# A nanobody against a Hyphomicrobiales translational machinery protein

The target, a translational machinery protein from Hyphomicrobiales or possibly one domain of it: MQTQHAVAWLDHREAKVFFFDREQTEGVRLATALTHHQTHNKAGTIDGKRAQENQAFYNDIVGALQPAKEWLIVGPGSAKEELVKHIRSHHPRLEERIVGVEPADHPTEPQIVAHARKFFRAADRMLP

The starting nanobody: EVQLVESGGGLVQAGGSLRLSCVASGITLSNRVLAWYRQPPGNERDWVATIIEGLTFYADSVKGRFTVSRDNAKNTLYLQMNSLEPEDTATYYCWDIRDHIWGQGTLVTVSS

The site spans a helix face of the target (A56, N59, D60, G63, A64, Q66), neighbouring strands (F19, E26, V28, R29, L30), loop residues (M1 to T3, P67, K69, H91) and R93 on another helix. The binder's CDR1 and CDR3 meet the helix face, while CDR2 lies mainly along the strands and N-terminus. In the framework, binder Y37 hydrogen-bonds to target Q66, W47 rests on target Q66 and P67, and binder E44 and D60 form salt bridges with target R93 and K69.

All structures and binding outcomes here are predictions from modelled interfaces, not measurements. Numbering is sequential along each chain and follows no antibody scheme. Each step makes two replacements in the binder and is compared with the parent, the best design up to that point.

## CDR2 and CDR3 across the site

Step 1 makes I52->Y and I97->L, which sharply lowers predicted affinity relative to the starting design. In the parent, I52 sits against target V28 and A64, while I97 touches target N59, V62, G63 and H91 and forms a backbone hydrogen bond to N59. The variant cannot be placed reliably on the target. Tyrosine may be too bulky for its spot, or leucine the wrong shape, but the two cannot be told apart. The parent stays.

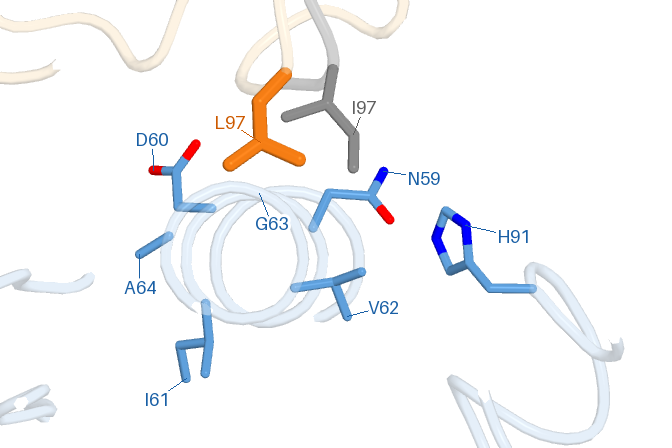
I97->L overlaid on the parent's pose, with the old side chain in gray, the new one in orange and target residues, including N59, V62, G63 and H91, in blue. In every panel, a dashed line is a polar contact in that particular model; the discussion ignores those that don't recur across predictions.

Step 2, Y58->K with R98->N, is predicted to weaken binding. Binder Y58 only grazes target M1, whereas R98 lies against target D60 and forms a salt bridge with it. The model again finds no convincing pose. Short, neutral asparagine cannot make that salt bridge, so it is the likelier cause, and neither replacement is kept.

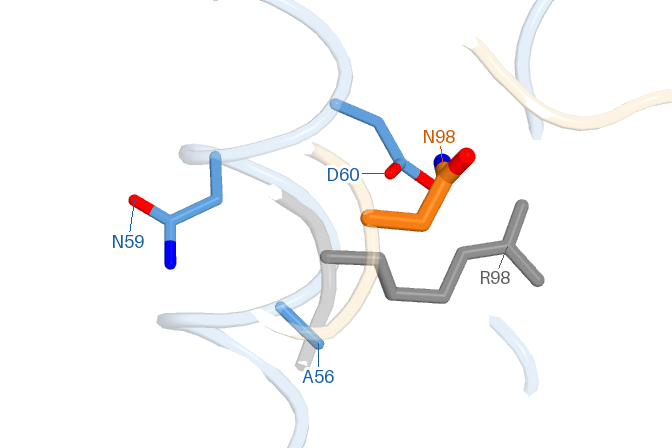
R98->N overlaid on the parent's pose, near target A56, N59 and D60.

In step 3, adding I52->P and F57->L should make binding much weaker. The parent's F57 ring covers target M1, T3, F19 and P67. Leucine offers less flat surface, and proline constrains the CDR2 backbone where I52 meets target V28 and A64. With no dependable pose for the variant, these explanations remain guesses. The pair is dropped.

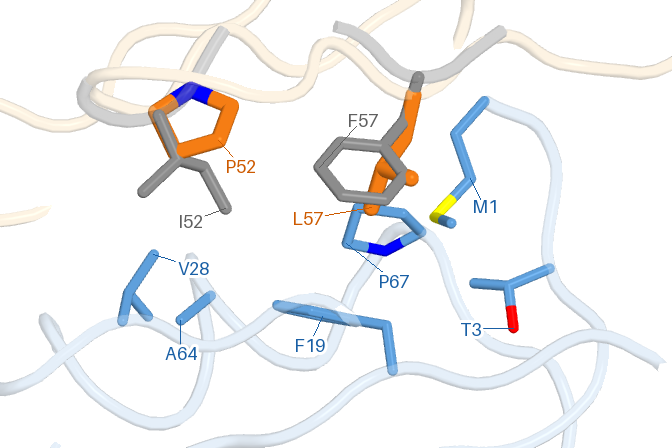
F57->L and I52->P overlaid on the parent's pose, with target M1, T3, F19, V28, A64 and P67.

## CDR1 on the helix face

Step 4, N31->G with V33->I, strengthens modelled binding. Position 31 has no lasting contact with the target before or after. Binder V33 touches target G63, and isoleucine extends that contact to A64. Glycine and alanine leave a shallow patch on the helix, which an extra methylene plausibly covers better, although a contribution from G31 is possible. This variant becomes the parent.

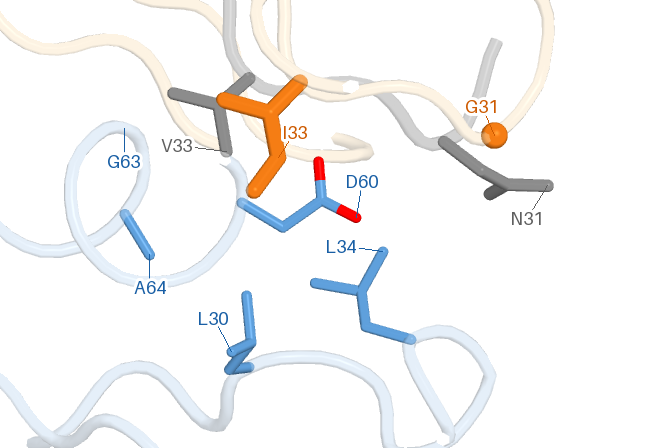
V33->I and N31->G, with target L30, D60, G63 and A64.

## CDR2 along the strands and the end of CDR3

Step 5 makes F57->Y and H100->S, and predicted affinity stays near the parent's. Tyrosine keeps the ring against target F19 and P67, adds contact with T3 and hydrogen-bonds to E26. Serine, like histidine, only brushes target N59. The new hydrogen bond brings no evident gain, perhaps because it merely replaces bonds to water. The parent is retained.

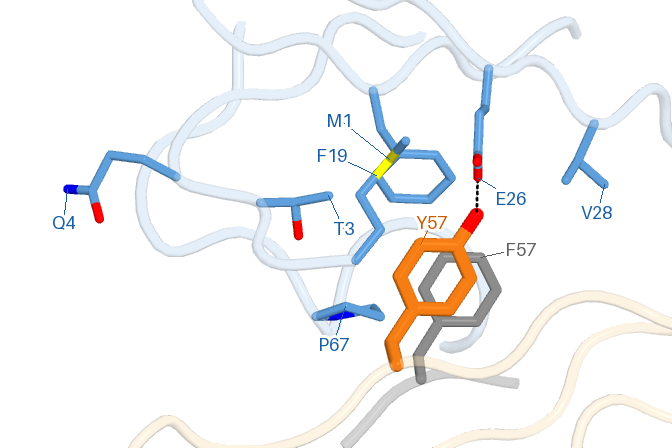
F57->Y, with target T3, F19, E26 and P67.

In step 6, E53->Q with H100->D is predicted to strengthen binding. Binder E53 hardly reaches target A31, but glutamine lies on target V28 and hydrogen-bonds to the backbone of R29. A neutral amide can donate a hydrogen bond and is easier to bury than a carboxylate, which may suit this strand. Binder I52 and L55 also settle against target V28 and E26, respectively, while I97 loses target V62. Since D100 stays marginal, near target N59 and H91, the contacts point to Q53 without proving it responsible. Both replacements carry forward.

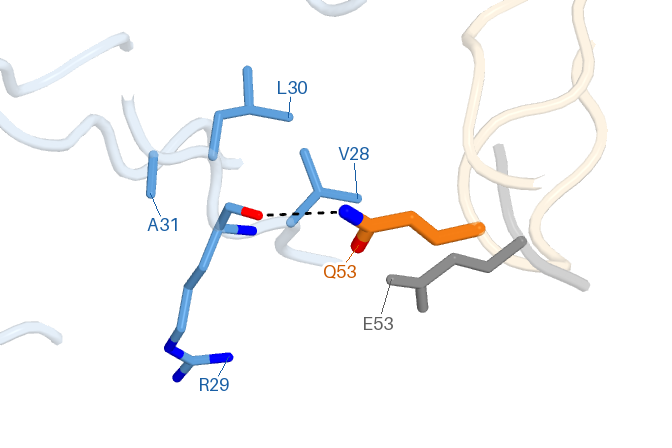
E53->Q, with target V28, R29, L30 and A31.

For step 7, introducing Q53->W and F57->V should make binding weaker. Tryptophan gives up target V28 and the R29 hydrogen bond and touches L34 instead. Valine retains only target F19 from the patch that phenylalanine covers. Binder I52 shifts from target V28 to F19, A31 and T32, and binder W47 and L55 each lose a contact. CDR2 appears to slide out of position, and the variant is set aside.

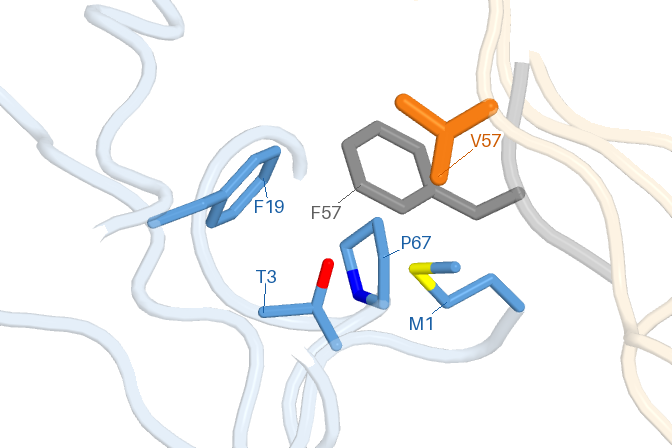
F57->V, with target M1, T3, F19 and P67.

## The helix face and its flanking contacts

Step 8, T56->I with I97->R, weakens modelled binding. Position 56 loses its backbone hydrogen bond with target M1. Arginine at 97 still touches target G63 but loses both the packing and the backbone hydrogen bond at N59. A long, charged side chain may fit poorly so close to the helix, though either replacement could be responsible. A new contact between binder L55 and target F19 does not compensate, and the parent stays.

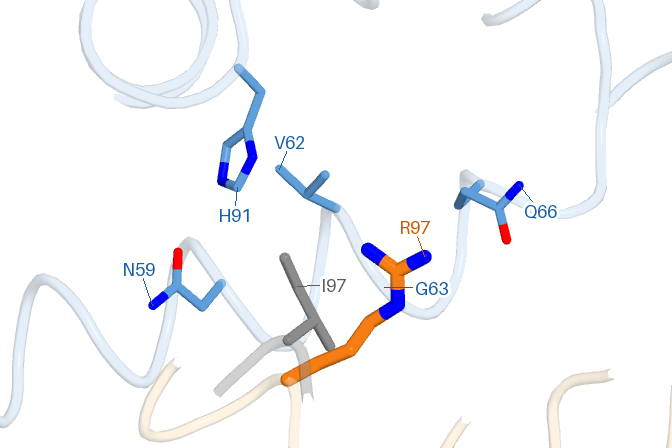
I97->R, with target N59, V62, G63, Q66 and H91.

Step 9 makes I33->N and I97->L, and predicted affinity falls far below the parent's. Binder I33 covers target D60, G63 and A64, and asparagine trades all of that for a hydrogen bond to the D60 backbone. Leucine touches target N59, V62 and G63 but lacks the backbone hydrogen bond to N59. Binder W47 also leaves target Q66. Losing nonpolar cover on the helix is a plausible cause, but I97->L was also part of the large drop in step 1. Neither is kept.

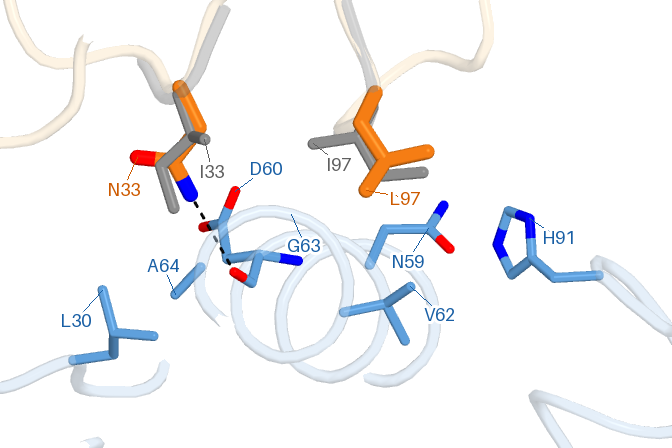
I97->L and I33->N, with target N59, D60, V62, G63 and A64.

In step 10, I33->T with L55->V is predicted to weaken binding greatly. Threonine reaches only target G63, and valine nearly loses the contact that leucine makes with target E26. Binder W95 takes the place of W47 against target Q66. Both polar residues tried at 33 now accompany large losses, which suggests that this patch prefers a hydrocarbon side chain, although the shorter residue at 55 may share the cost. The pair is discarded.

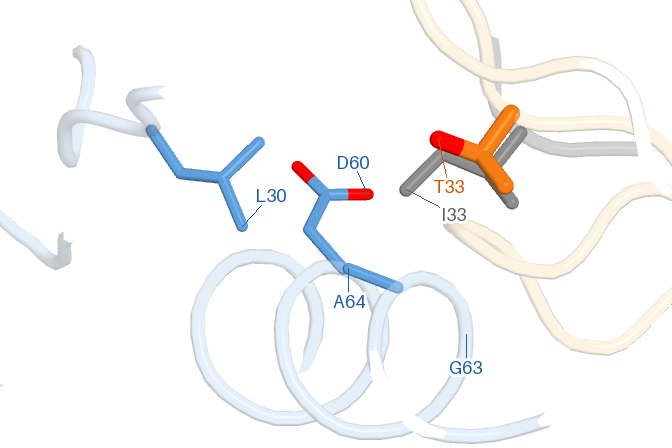
I33->T, with target L30, D60, G63 and A64.

Step 11 adds T56->I and D100->L, which should make binding about the same. This time I56 keeps the backbone hydrogen bond with target M1, a bond that needs no particular side chain. Leucine at 100 makes firmer contact with target N59, and binder I97 regains target V62, with no clear benefit. Because T56->I is tolerated here, I97->R becomes the likelier source of the loss in step 8. The parent is unchanged.

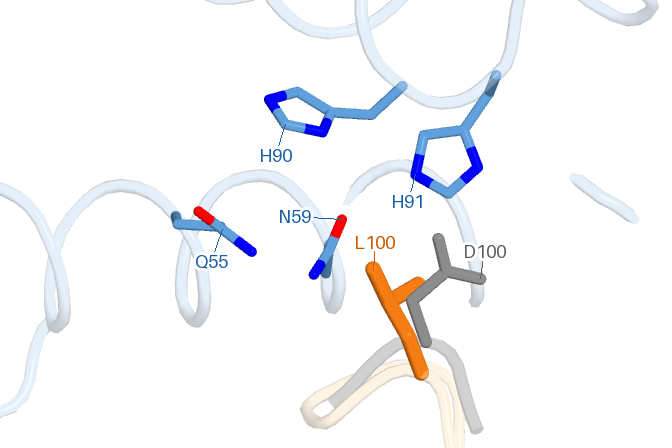
D100->L, with target Q55, N59, H90 and H91.

## Between the strands and the helix

Step 12, I52->V with L55->E, weakens modelled binding. Valine moves off target V28 and A64 to touch T32. Glutamate leaves target E26, whose like charge may repel it, and forms a salt bridge with target R29. Meanwhile binder Q53 loses both its contact with V28 and its hydrogen bond to R29. The new salt bridge seems to come at the expense of the fit along the strand, and the variant is dropped.

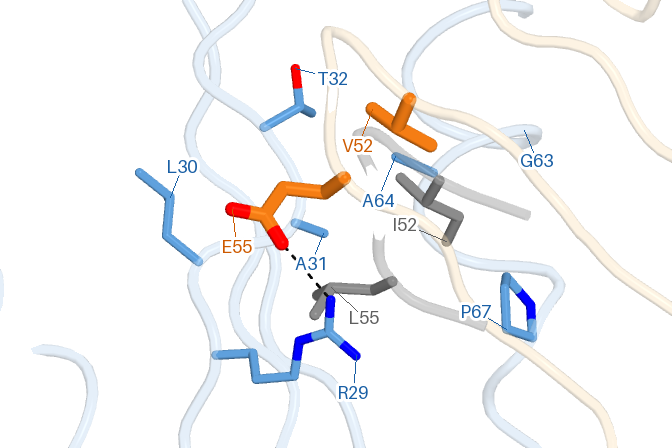
I52->V and L55->E, with target R29, A31, T32 and A64.

Step 13 makes I52->V and I97->A, which raises predicted affinity over the parent. With L55 in place, V52 stays on target V28, though it no longer reaches A64. Alanine only skims target N59, D60 and G63 and lacks the backbone hydrogen bond of I97, while binder W95 now rests on G63. The smaller side chains may let the binder seat better against the helix, but the contacts alone do not explain the gain. The result also suggests that L55->E was the main liability in step 12. This variant becomes the parent.

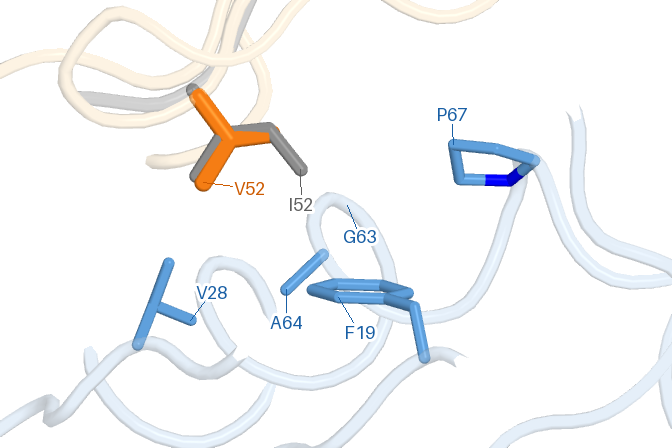
I52->V, with target F19, V28, G63, A64 and P67.

## The CDR1 rim and the aromatic contacts

In step 14, S30->K with G31->N is predicted to leave binding essentially unchanged. Neither position holds a contact with the target in either design. Restoring asparagine at 31 has no apparent cost, which supports V33->I as the useful half of step 4. The parent keeps S30 and G31.

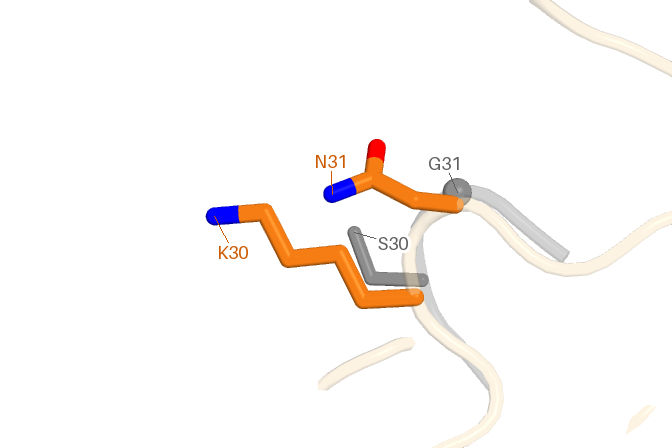
S30->K and G31->N, with no target residue near enough to be drawn.

For step 15, adding F57->W and W95->Y should make little difference to binding. Tryptophan at 57 holds target F19 and P67 but not T3. Tyrosine at 95 leaves target G63 and just reaches H91. Binder Y37 loses its hydrogen bond to target Q66, and T50 and L55 lose target P67 and E26, respectively. The contacts do not show why these losses cost so little, but the result fits a tolerance for different aromatic rings at 57. The parent stays.

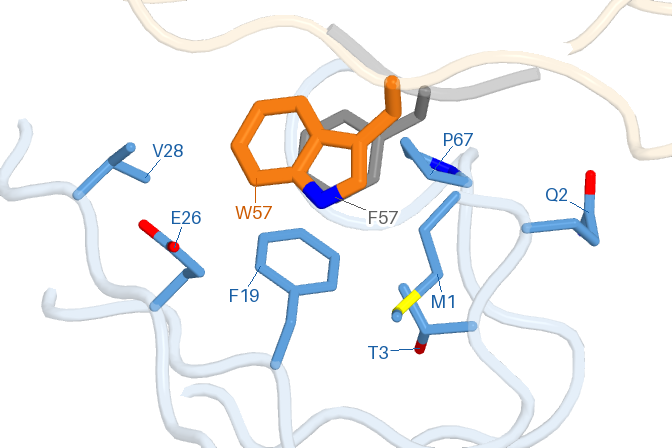
F57->W, with target T3, F19, E26 and P67.

## The strand edge and CDR3

Step 16, Q53->G with A97->I, weakens modelled binding. Glycine loses the contact with target V28 and the hydrogen bond to R29. Isoleucine recovers target N59 and G63, including the backbone hydrogen bond, and binder T56 bonds to target M1 again, but W95 comes off G63. The step removes features of two earlier gains at once, so the loss cannot be assigned to either. The variant is not kept.

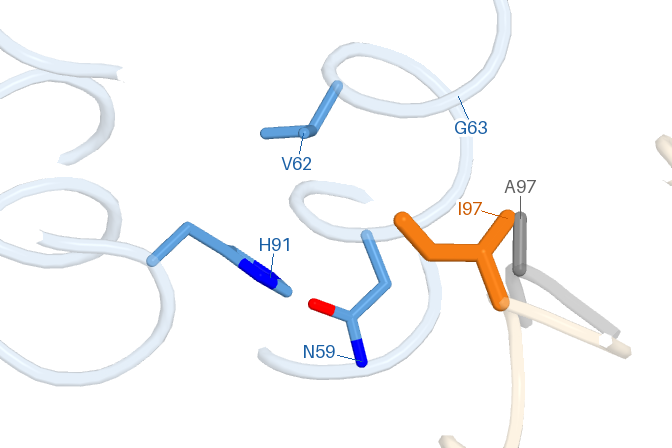
A97->I, with target N59, V62, G63 and H91.

Step 17 makes L55->I and R98->Q, which lowers predicted affinity steeply from the parent's level. Glutamine still lies on target A56 and D60 and makes backbone hydrogen bonds with N59 and D60, but the salt bridge is gone. Isoleucine leaves target E26 for faint contact with L30 and A31. Binder Q53 slips off target V28, while K63 picks up target M1. As in step 2, the lost positive charge is a likely cause, though the disturbed CDR2 may matter too. The parent is retained.

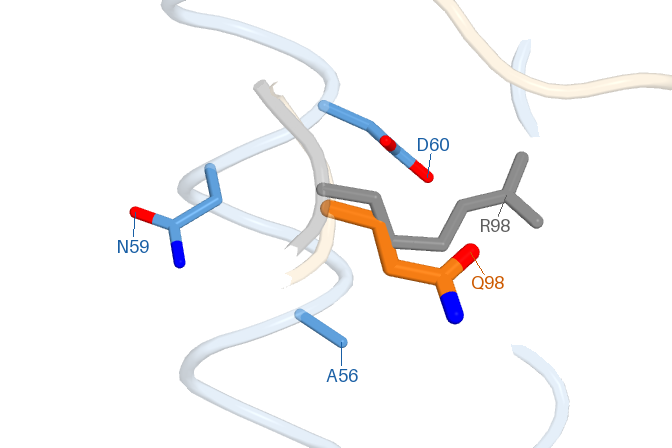
R98->Q, with target A56, N59 and D60.

## The whole interface

The best design is the one from step 13, carrying N31->G, V33->I, I52->V, E53->Q, I97->A and H100->D. It is predicted to bind far more strongly than the starting nanobody, and its interface is modelled with confidence.

Final sequence: EVQLVESGGGLVQAGGSLRLSCVASGITLSGRILAWYRQPPGNERDWVATIVQGLTFYADSVKGRFTVSRDNAKNTLYLQMNSLEPEDTATYYCWDARDDIWGQGTLVTVSS

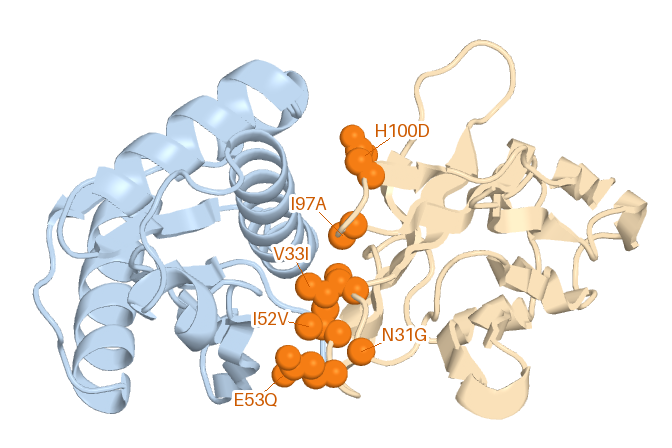
The final complex, with the target in pale blue, the binder in pale orange and side chains that differ from the start as orange spheres.

## What the target wants from a binder

On the helix face, the predictions favor isoleucine at binder position 33, covering target D60, G63 and A64, and arginine at 98, paired with target D60. They disfavor polar residues at 33 and neutral amides at 98. Alanine at 97, together with valine at 52, does better than isoleucine at both, while leucine and arginine at 97 appear only in designs predicted to bind more weakly.

Along the strands, the predictions favor valine or isoleucine at binder position 52 against target V28, glutamine at 53 bonding to the R29 backbone, and leucine at 55 beside E26. Position 57 suits an aromatic ring over target F19 and P67. Tyrosine or proline at 52, tryptophan or glycine at 53, valine, isoleucine or glutamate at 55, and aliphatic residues at 57 all accompany predicted losses. Since every replacement comes with a partner, these preferences are inferences.

In the final model, binder Y37, W47 and T50 hold the patch at target Q66 and P67, and binder E44 and D60 pair with target R93 and K69, though none of these positions is varied. Binder positions 30, 31, 56 and 100 appear permissive. Overall, the predictions favor a close fit to the helix and the V28 strand, and give no reward for an added hydrogen bond or salt bridge that displaces that fit.